Side-chain replacements in a minibinder against a peptidase M41 family protein

The target was a peptidase M41 family protein from Hyphomicrobiales.

Target sequence: MPTLEAIPPAIRRAACAFHEAGHIVVGWHHRRAITHAWLRPPQGVSGETCFEPYRRGFQLDRAGDLRRAEVEITILSAGQCGEMVYWNGAEGLKWYPGELRSHGDDLDQMQPFIALLQPPDAGLLRARCARAATAILYQPAMRAAHEAIACRLAAAGRIGADEVEVLMAEAGAQRPPLPER

Starting binder sequence: GRRFKSQEDKEKGVKALKRFIDRLTELLKELEDVLTAGEINSDKLGFVLTRIFHLTQWFKAKMDEYME

This is the structural model for those sequences.
Amino acid sequence: MPTLEAIPPAIRRAACAFHEAGHIVVGWHHRRAITHAWLRPPQGVSGETCFEPYRRGFQLDRAGDLRRAEVEITILSAGQCGEMVYWNGAEGLKWYPGELRSHGDDLDQMQPFIALLQPPDAGLLRARCARAATAILYQPAMRAAHEAIACRLAAAGRIGADEVEVLMAEAGAQRPPLPER
Amino acid sequence: GRRFKSQEDKEKGVKALKRFIDRLTELLKELEDVLTAGEINSDKLGFVLTRIFHLTQWFKAKMDEYME
């Protein structure tokens, strides 16, 4: 099995871009706007997606925030799920060895939301949220937008909210309707 | 019922199928390792099942791209 060191930095940068673009697209689907996303120099083999904070009182201690907690776990899961879109499609690589380590920060950020939800099995909750993120990423317009955003991020090293909106619109992406009262 | 859009798309579909089989075989081996461990790790189980689901979604998307 190849080691991470055997994987060229350009490929690792592309995988990282698909990782961050996963957060962006699934966040967009759930109406979470980013401030920016970026790939850390010099090689861009790690990155970060930064979301606008909630404007109204999303508080981990509110009983009504349980659905929002699951949404946040889903958005955090979308990084690894988006990265897997790249690895599944990458020619010349039979399989990426071992665990994808790029999701460690995402897992840490999930912990407060998992704690709020008090699931019987945290691993199965994470798996359900990852499947939800994956299902979103494979909607045809979301898949097109995900690739476009990942390619732009890999080329430029950074992407902002305005460019994300342009790329989502160009892909024909649509959000689910807002829930009624 | 479905047909490939062209001979070129059929060739792409066969390539995608071979990749799907190869990756699924490796994931099923990983699943076996998780299930036969002395104590089943829910995080590893969830991760492997998610990768299998993701691969299935990928393959469906490729076939939808190549077929009518």
């Amino acid at each position: 099995m190849p080691t991470l060191e055997a994987i060229p930095p350009a490929i690792r940068r592309a995988a990282c871009a698909f990782h961050e673009a996963g957060h962006i697209v699934v966040g967009w689907h759930h109406r979470r706007a980013i401030t920016h996303a970026w790939l850390r120099p010099p090689q861009g083999v790690s990155g970060e997606t930064c979301f606008e904070p909630y404007r109204r009182g999303f508080q981990l201690d509110r009983a009504g925030d349980l659905r929002r907690a699951e949404v946040e776990i889903t958005i955090l899961s979308a990084g690894q799920c988006g990265e897997m879109v790249y690895w599944n499609g990458a020619e010349g690589l039979k399989w990426y060895p071992g665990e994808l380590r790029s999701h460690g920060d995402d897992l840490d950020q999930m912990q407060p939301f998992i704690a709020l939800l008090q699931p019987p099995d945290a691993g199965l909750l994470r798996a359900r949220c990852a499947r939800a993120a994956t299902a979103i990423l494979y909607q045809p317009a979301m898949r097109a937008a995900h690739e476009a955003i990942a390619c732009r991020l890999a080329a430029a090293g950074r992407i902002g909210a305005d460019e994300v909106e342009v790329l989502m619109a160009e892909a024909g992406a649509q959000r689910p309707p807002l829930p009624e009262r | 019922g479905r047909r490939f859009k062209s001979q070129e798309d059929k060739e792409k579909g066969v390539k995608a199928l071979k990749r799907f089989i190869d990756r699924l075989t490796e994931l099923l081996k990983e699943l076996e390792d998780v299930l036969t461990a002395g104590e089943i790790n829910s995080d590893k189980l969830g991760f492997v099942l998610t990768r299998i689901f993701h691969l299935t979604q990928w393959f469906k998307a490729k076939m939808d791209e190549y077929m009518e």

All structures and effects on binding described here came from computational prediction, and none from a laboratory test.

Variant 1. Relative to the starting design, D22K was predicted to make the interaction with the target neither stronger nor weaker. Neither aspartate nor lysine at this position in the binder's first helix made a stable contact with the target, which probably explains why reversing the charge mattered little. Binder R19 lost its hydrogen bonds to the backbone of target N88 and A90, and binder F47 left target E99, at no evident cost. The starting sequence remained the working design.

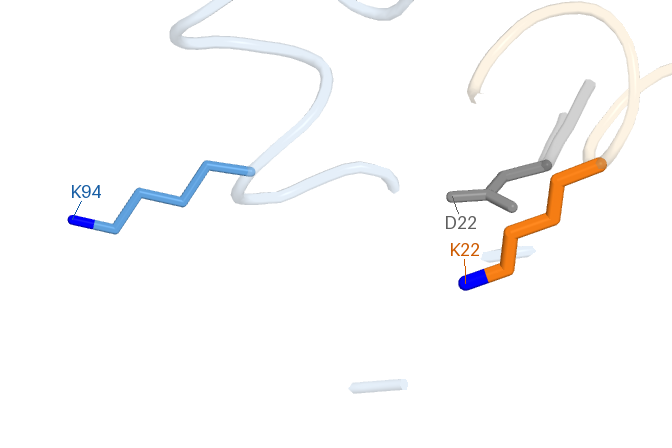
D22K beside target K94, with the old side chain in gray, the new one in orange and target residues in blue. Throughout, dashed lines are the polar contacts of just the one model drawn; some don't hold up in repeat predictions, and the text doesn't count them.

Variant 2. L27W seemed not to matter for predicted binding. Leucine, also in the first helix, had made no lasting contact, whereas the larger tryptophan reached Y96 in a target loop. Aromatic rings often pack favorably together, but this added contact brought no clear benefit, and the replacement was not kept.

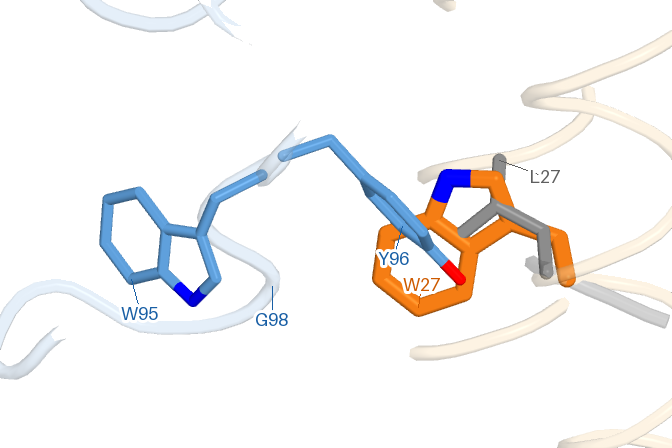
L27W with target W95, Y96 and G98.

Variant 3. E65Q appeared to diminish the computed affinity. The glutamate, near the end of the binder's second helix, had only grazed target R143, and glutamine made no consistent contact. Elsewhere, binder F47 gained packing against target G98, and binder K62 no longer lay close to the like-charged R143. These contacts did not readily explain the decline, although a negative charge near the arginine may have helped even without a salt bridge. E65 was retained.

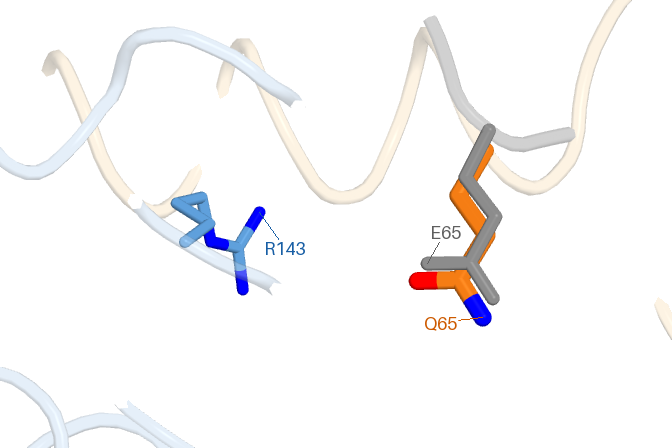
E65Q with target R143.

Variant 4. Our model estimated that Q57W greatly diminished binding. Glutamine in the second helix had rested against T134 and Y138 on a target helix, and tryptophan touched both of these as well as A135. On the first helix, however, binder R19 lost its hydrogen bonds to the backbone of target W87, N88 and A90. The bulky ring may have altered how the binder sat, since similar losses at R19 had been tolerated in variant 1. The working design was unchanged.

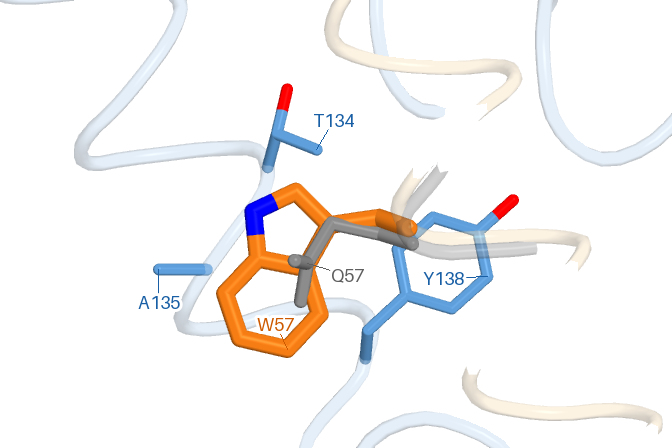
Q57W with target T134, A135 and Y138.

Variant 5. Compared with the working design, E26L+T50V strengthened the predicted interaction. In the first helix, E26 had brushed target K94 and W95, and leucine had no regular partner. In the second, T50 had packed against target A130, and valine covered both A127 and A130. Valine resembles threonine in shape but has a methyl in place of the hydroxyl, which plausibly suited these nonpolar alanines.

Binder F53 also reached target A135. Binder H54 gained a hydrogen bond to target T134 while giving up its bond to N88 and its packing on V85, and binder R19 lost its bond to the target W87 backbone. Neither replacement was tested alone, so the gain belonged to the pair, which became part of the working design.

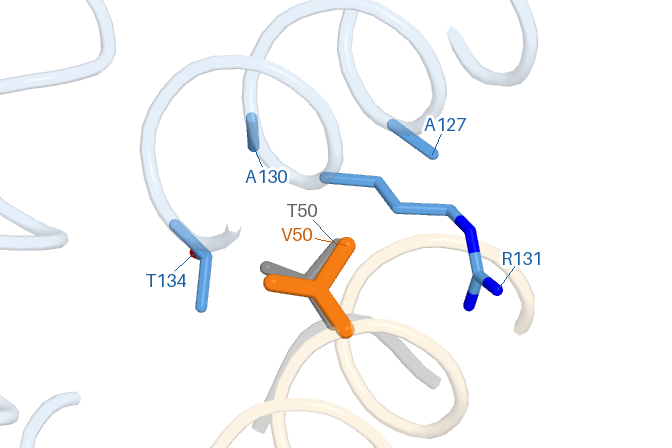
T50V with target A127, A130, R131 and T134.

Variant 6. R51N seemed to have no bearing on modelled binding. The long arginine in the second helix had lain against target M84, which the shorter asparagine scarcely reached, while binder H54 picked up packing on target V85 and Y138. Close contact between position 51 and the methionine therefore appeared dispensable. The replacement was not carried forward.

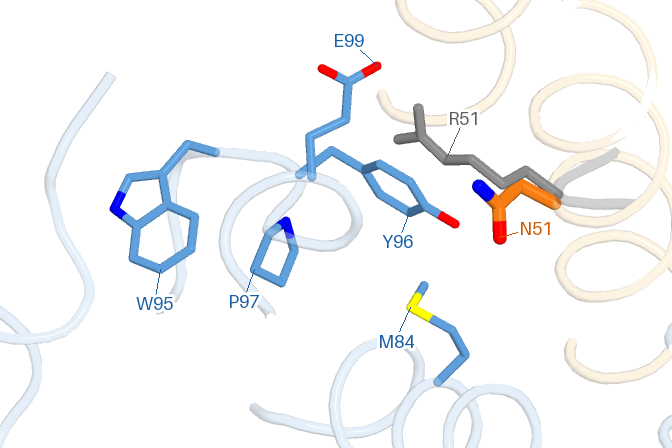
R51N with target M84, W95, Y96, P97 and E99.

Variant 7. H54D+Q57L appeared to enhance the predicted affinity. H54, in the middle of the second helix, had packed against target C81, M84 and T134, with hydrogen bonds to the C81 backbone and to T134. Aspartate instead hydrogen-bonded to target N88 and Y138 and packed against T134 and Y138. Its carboxylate could accept bonds from the amide and the phenolic hydroxyl, perhaps fitting this polar site better than the larger ring.

Leucine at position 57 lay against target Y138, as glutamine had, offering the aromatic ring a nonpolar surface without the bulk of tryptophan. Binder K62 moved back near target R143. The individual contributions could not be separated, and both replacements entered the working design.

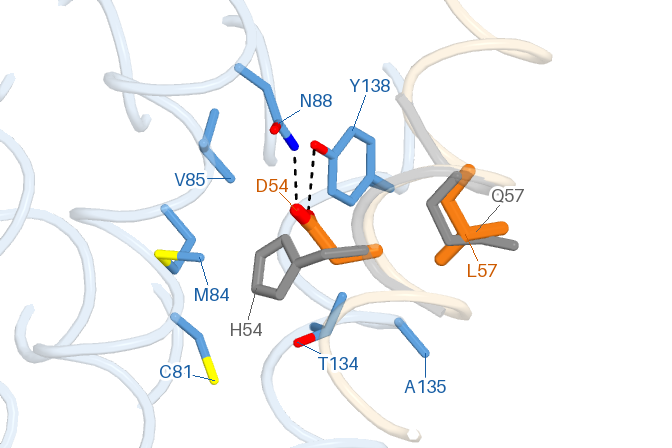
H54D+Q57L with target C81, M84, V85, N88, T134, A135 and Y138.

Variant 8. The model estimated that D54N boosted binding. Asparagine preserved the aspartate's hydrogen bonds to target N88 and Y138 and its packing on T134 and Y138. It also recovered the bond to the target C81 backbone and the contact with M84, and the binder backbone here bonded to Y138. An amide can both donate and accept hydrogen bonds, so it probably satisfied a backbone carbonyl that a carboxylate could not, while avoiding a partly buried charge.

Binder F47 and V50 additionally settled against target M84, and binder L55 against target N88, although binder F53 left target A135. As this was a single replacement, the improvement could be assigned to N54, which was adopted.

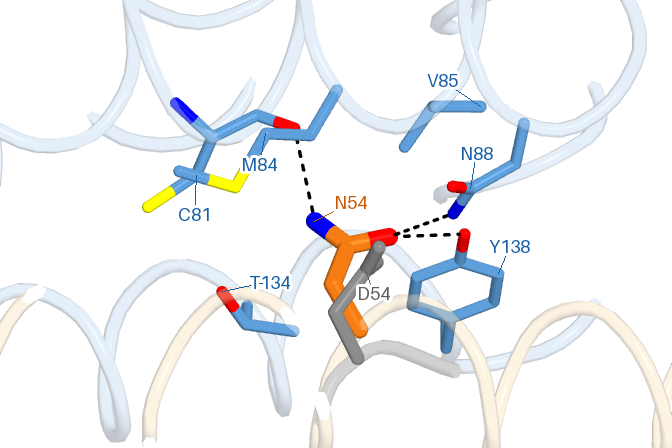
D54N with target C81, M84, V85, N88, T134 and Y138.

Variant 9. With R23W, the computed interaction was about as strong as that of the working design. Arginine in the first helix had hydrogen-bonded to the backbone of target W87 and A90. Tryptophan bonded to the target N88 backbone instead and packed against N88, W95 and Y96, and binder S42 gained a contact with target L124. The aromatic packing may simply have compensated for the lost polar contacts. R23 was retained.

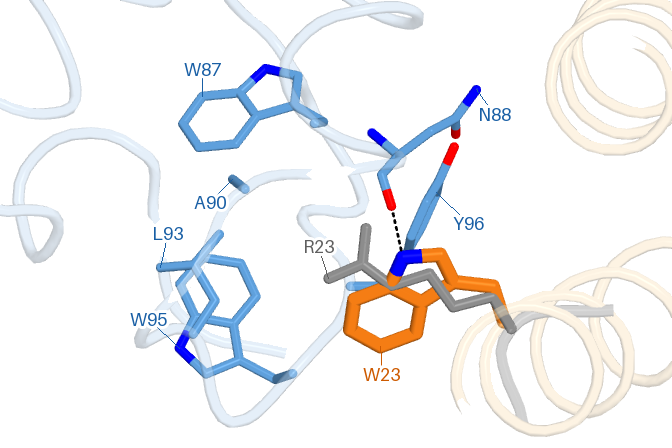
R23W with target W87, N88, A90, L93, W95 and Y96.

Variant 10. D43L+F53Q seemed to hurt predicted binding severely. In the second helix, D43 had formed a salt bridge with target R126, and F53 had packed against target R131 and T134. The variant could not be placed on the target with confidence, so its contacts were unknown. Leucine cannot pair with a charge and glutamine lacks a broad hydrophobic face, so either change might have been responsible. Both were discarded.

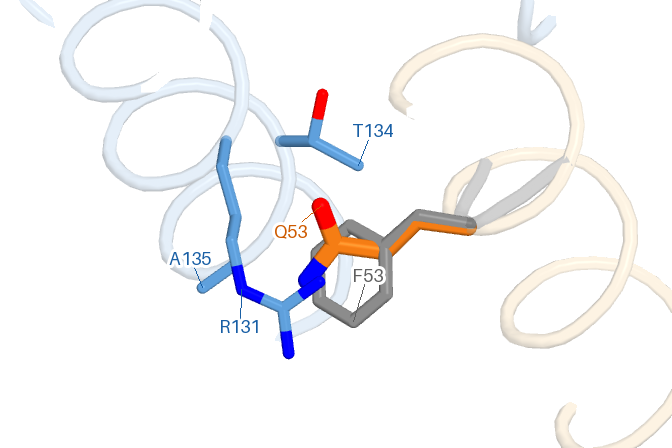
F53Q with target R131, T134 and A135, the variant being laid onto the earlier design's pose.

Variant 11. L57P+W58F appeared to reduce the modelled affinity sharply. Binder L57 had packed against target Y138, and binder W58 against target N88, G89 and Y138. Again, no reliable binding arrangement emerged. Proline lacks the backbone NH needed within a helix and probably distorted the second helix beside N54. Phenylalanine also offered less surface than tryptophan, but its effect was not isolated. Neither replacement was kept.

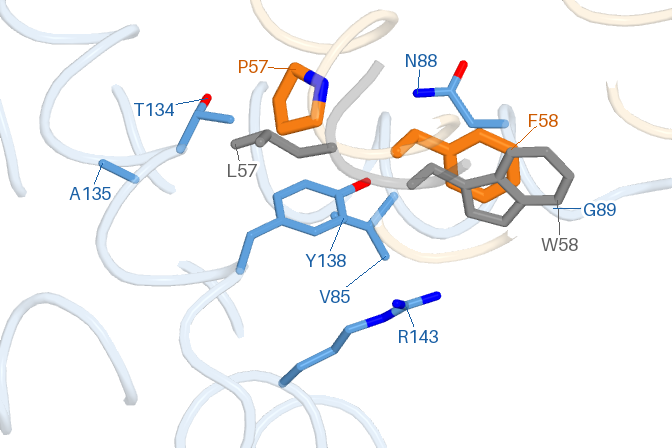
L57P+W58F with target V85, N88, G89, T134, A135, Y138 and R143.

Variant 12. By the model's estimate, S42V+G46R weakened binding substantially. Early in the second helix, S42 had hydrogen-bonded to D121 in a target loop, and G46 had lightly touched target A127. The binder adopted a different pose, in which neither new residue held a contact. Valine could not replace the serine hydroxyl, and arginine may have been too large for the space beside A127, but the pair did not distinguish these explanations. The working design stood.

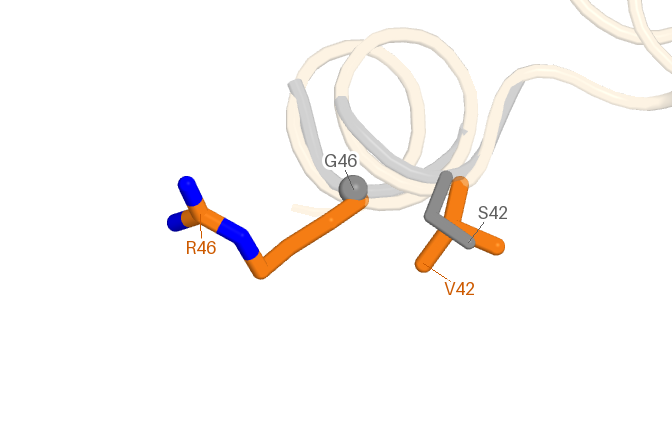
S42V+G46R, with the old binder laid onto the new pose and no target residue close enough to be drawn.

Variant 13. Against the working design, F47K+E65D left the predicted strength of the interaction about the same. F47, in the second helix, had packed against target Q80, M84, G98 and E99. Lysine held none of these contacts, and binder V50 also left M84. Meanwhile, aspartate at position 65 formed a salt bridge with target R143, which glutamate had only skimmed. Binder R51 gained packing and a backbone hydrogen bond at target G98, and binder L27 reached target Y96. Gains may have offset losses, or F47 may have mattered less than its contacts suggested. The pair was not adopted.

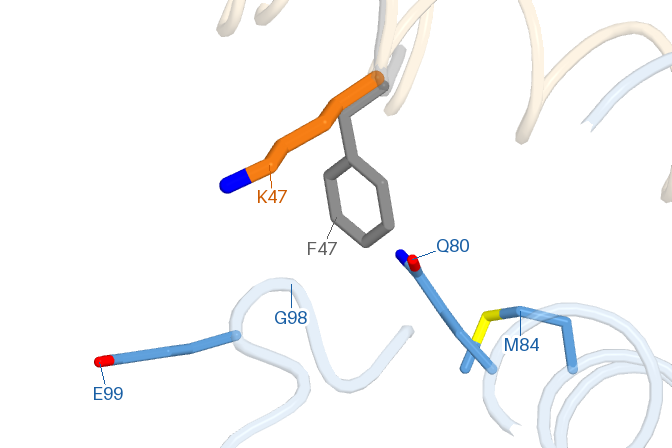
F47K with target Q80, M84, G98 and E99.

Variant 14. R51E+L55Y seemed to harm computed binding. Binder R51 had packed against target M84 and Y96, and glutamate kept only M84. Tyrosine at position 55 touched target N88, as leucine had. Because asparagine had been tolerated at position 51, the loss of arginine alone was an unlikely cause. A new negative charge in the region of target E99, or the larger ring at position 55, could have been unfavorable, though the contacts did not establish either. Both replacements were dropped.

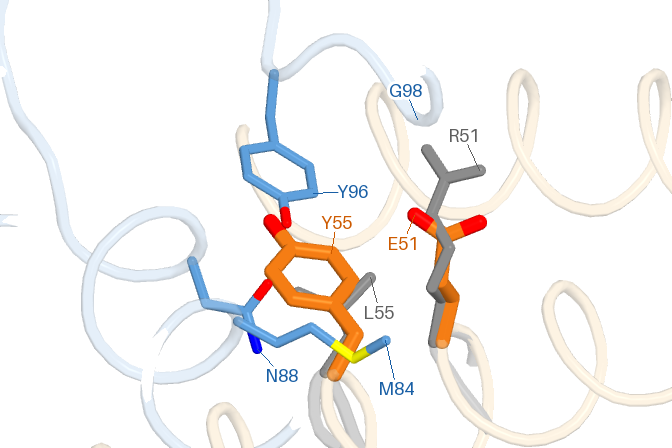
R51E+L55Y with target M84, N88, Y96 and G98.

Variant 15. F53K appeared to cause a large drop in predicted affinity. The phenylalanine had rested on target R131 and T134, whereas lysine found no stable partner and the binder shifted to another pose. The replacement removed a hydrophobic ring and introduced a positive charge where the target presented an arginine. This suggested that F53 helped anchor the binder, consistent with variant 10, and it was retained.

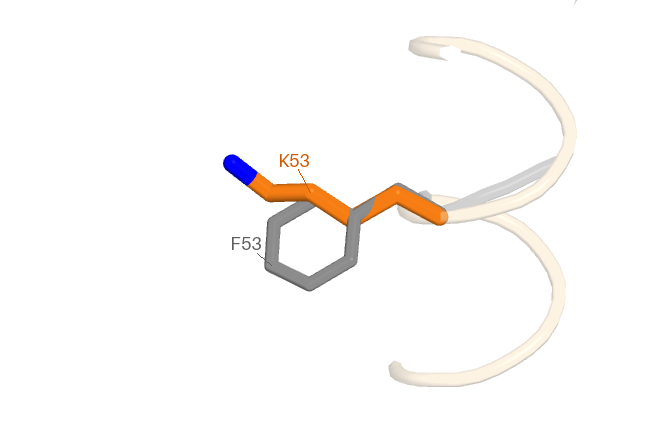
F53K, with the old binder laid onto the new pose and no target residue near enough to be drawn.

Variant 16. Our model estimated that R19N+S42H did not appreciably change binding. Binder R19 had hydrogen-bonded to the backbone of target N88 and A90 and packed against E91, and asparagine kept only the N88 bond. Binder K15 took up contact with target E91, and binder R23 with target N88. Histidine at position 42 preserved the serine's hydrogen bond to target D121 and added packing against it. Both positions thus seemed to accept another hydrogen-bonding side chain. The working design was left as it was.

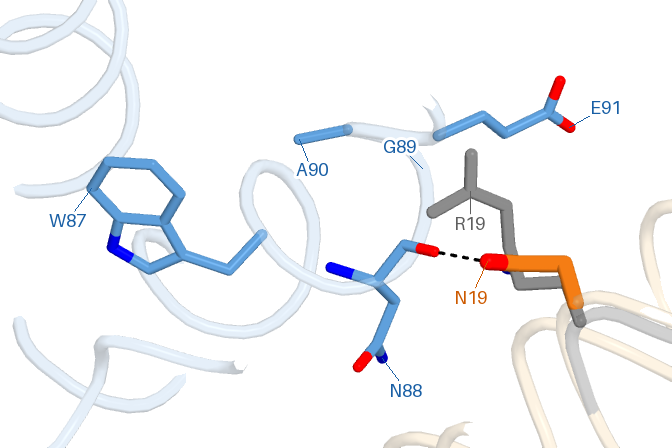
R19N with target W87, N88, G89, A90 and E91.

The best design overall was variant 8, which differed from the start by E26L+T50V+H54N+Q57L. It was predicted to bind far better than the starting design, and its interface was modelled with confidence.

Final binder sequence: GRRFKSQEDKEKGVKALKRFIDRLTLLLKELEDVLTAGEINSDKLGFVLVRIFNLTLWFKAKMDEYME

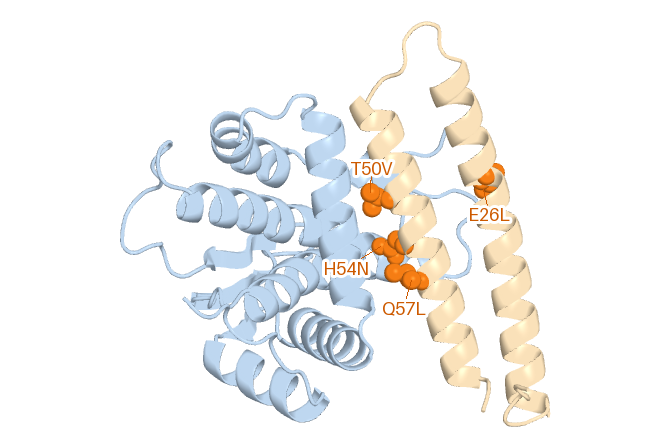
The whole final complex, with the target in pale blue, the binder in pale orange and the side chains that differ from the start as orange spheres.

The predictions favored an interface carried mainly by the binder's second helix. The clearest preferences were for a neutral amide at position 54, able to hydrogen-bond with target C81, N88 and Y138, and for phenylalanine at position 53 against target R131 and T134. The favored design also had a small nonpolar residue at position 50 over target A127 and A130, and leucine at position 57 against target Y138, although each arrived with a second replacement. Binder W58, G46, D43 opposite target R126 and a hydrogen-bond donor at position 42 opposite target D121 appeared worth preserving, again on the evidence of paired changes. An acidic residue at position 65, near target R143, was preferred to glutamine.

The first helix, which met the target around W87 to A90, was more tolerant, and added aromatic contacts there brought no predicted gain. The predictions argued against lysine at position 53, tryptophan at position 57 and the neutralization of position 65. With less certainty about the individual cause, they also disfavored proline within the second helix, a large side chain at position 46, and glutamate at position 51 combined with tyrosine at position 55.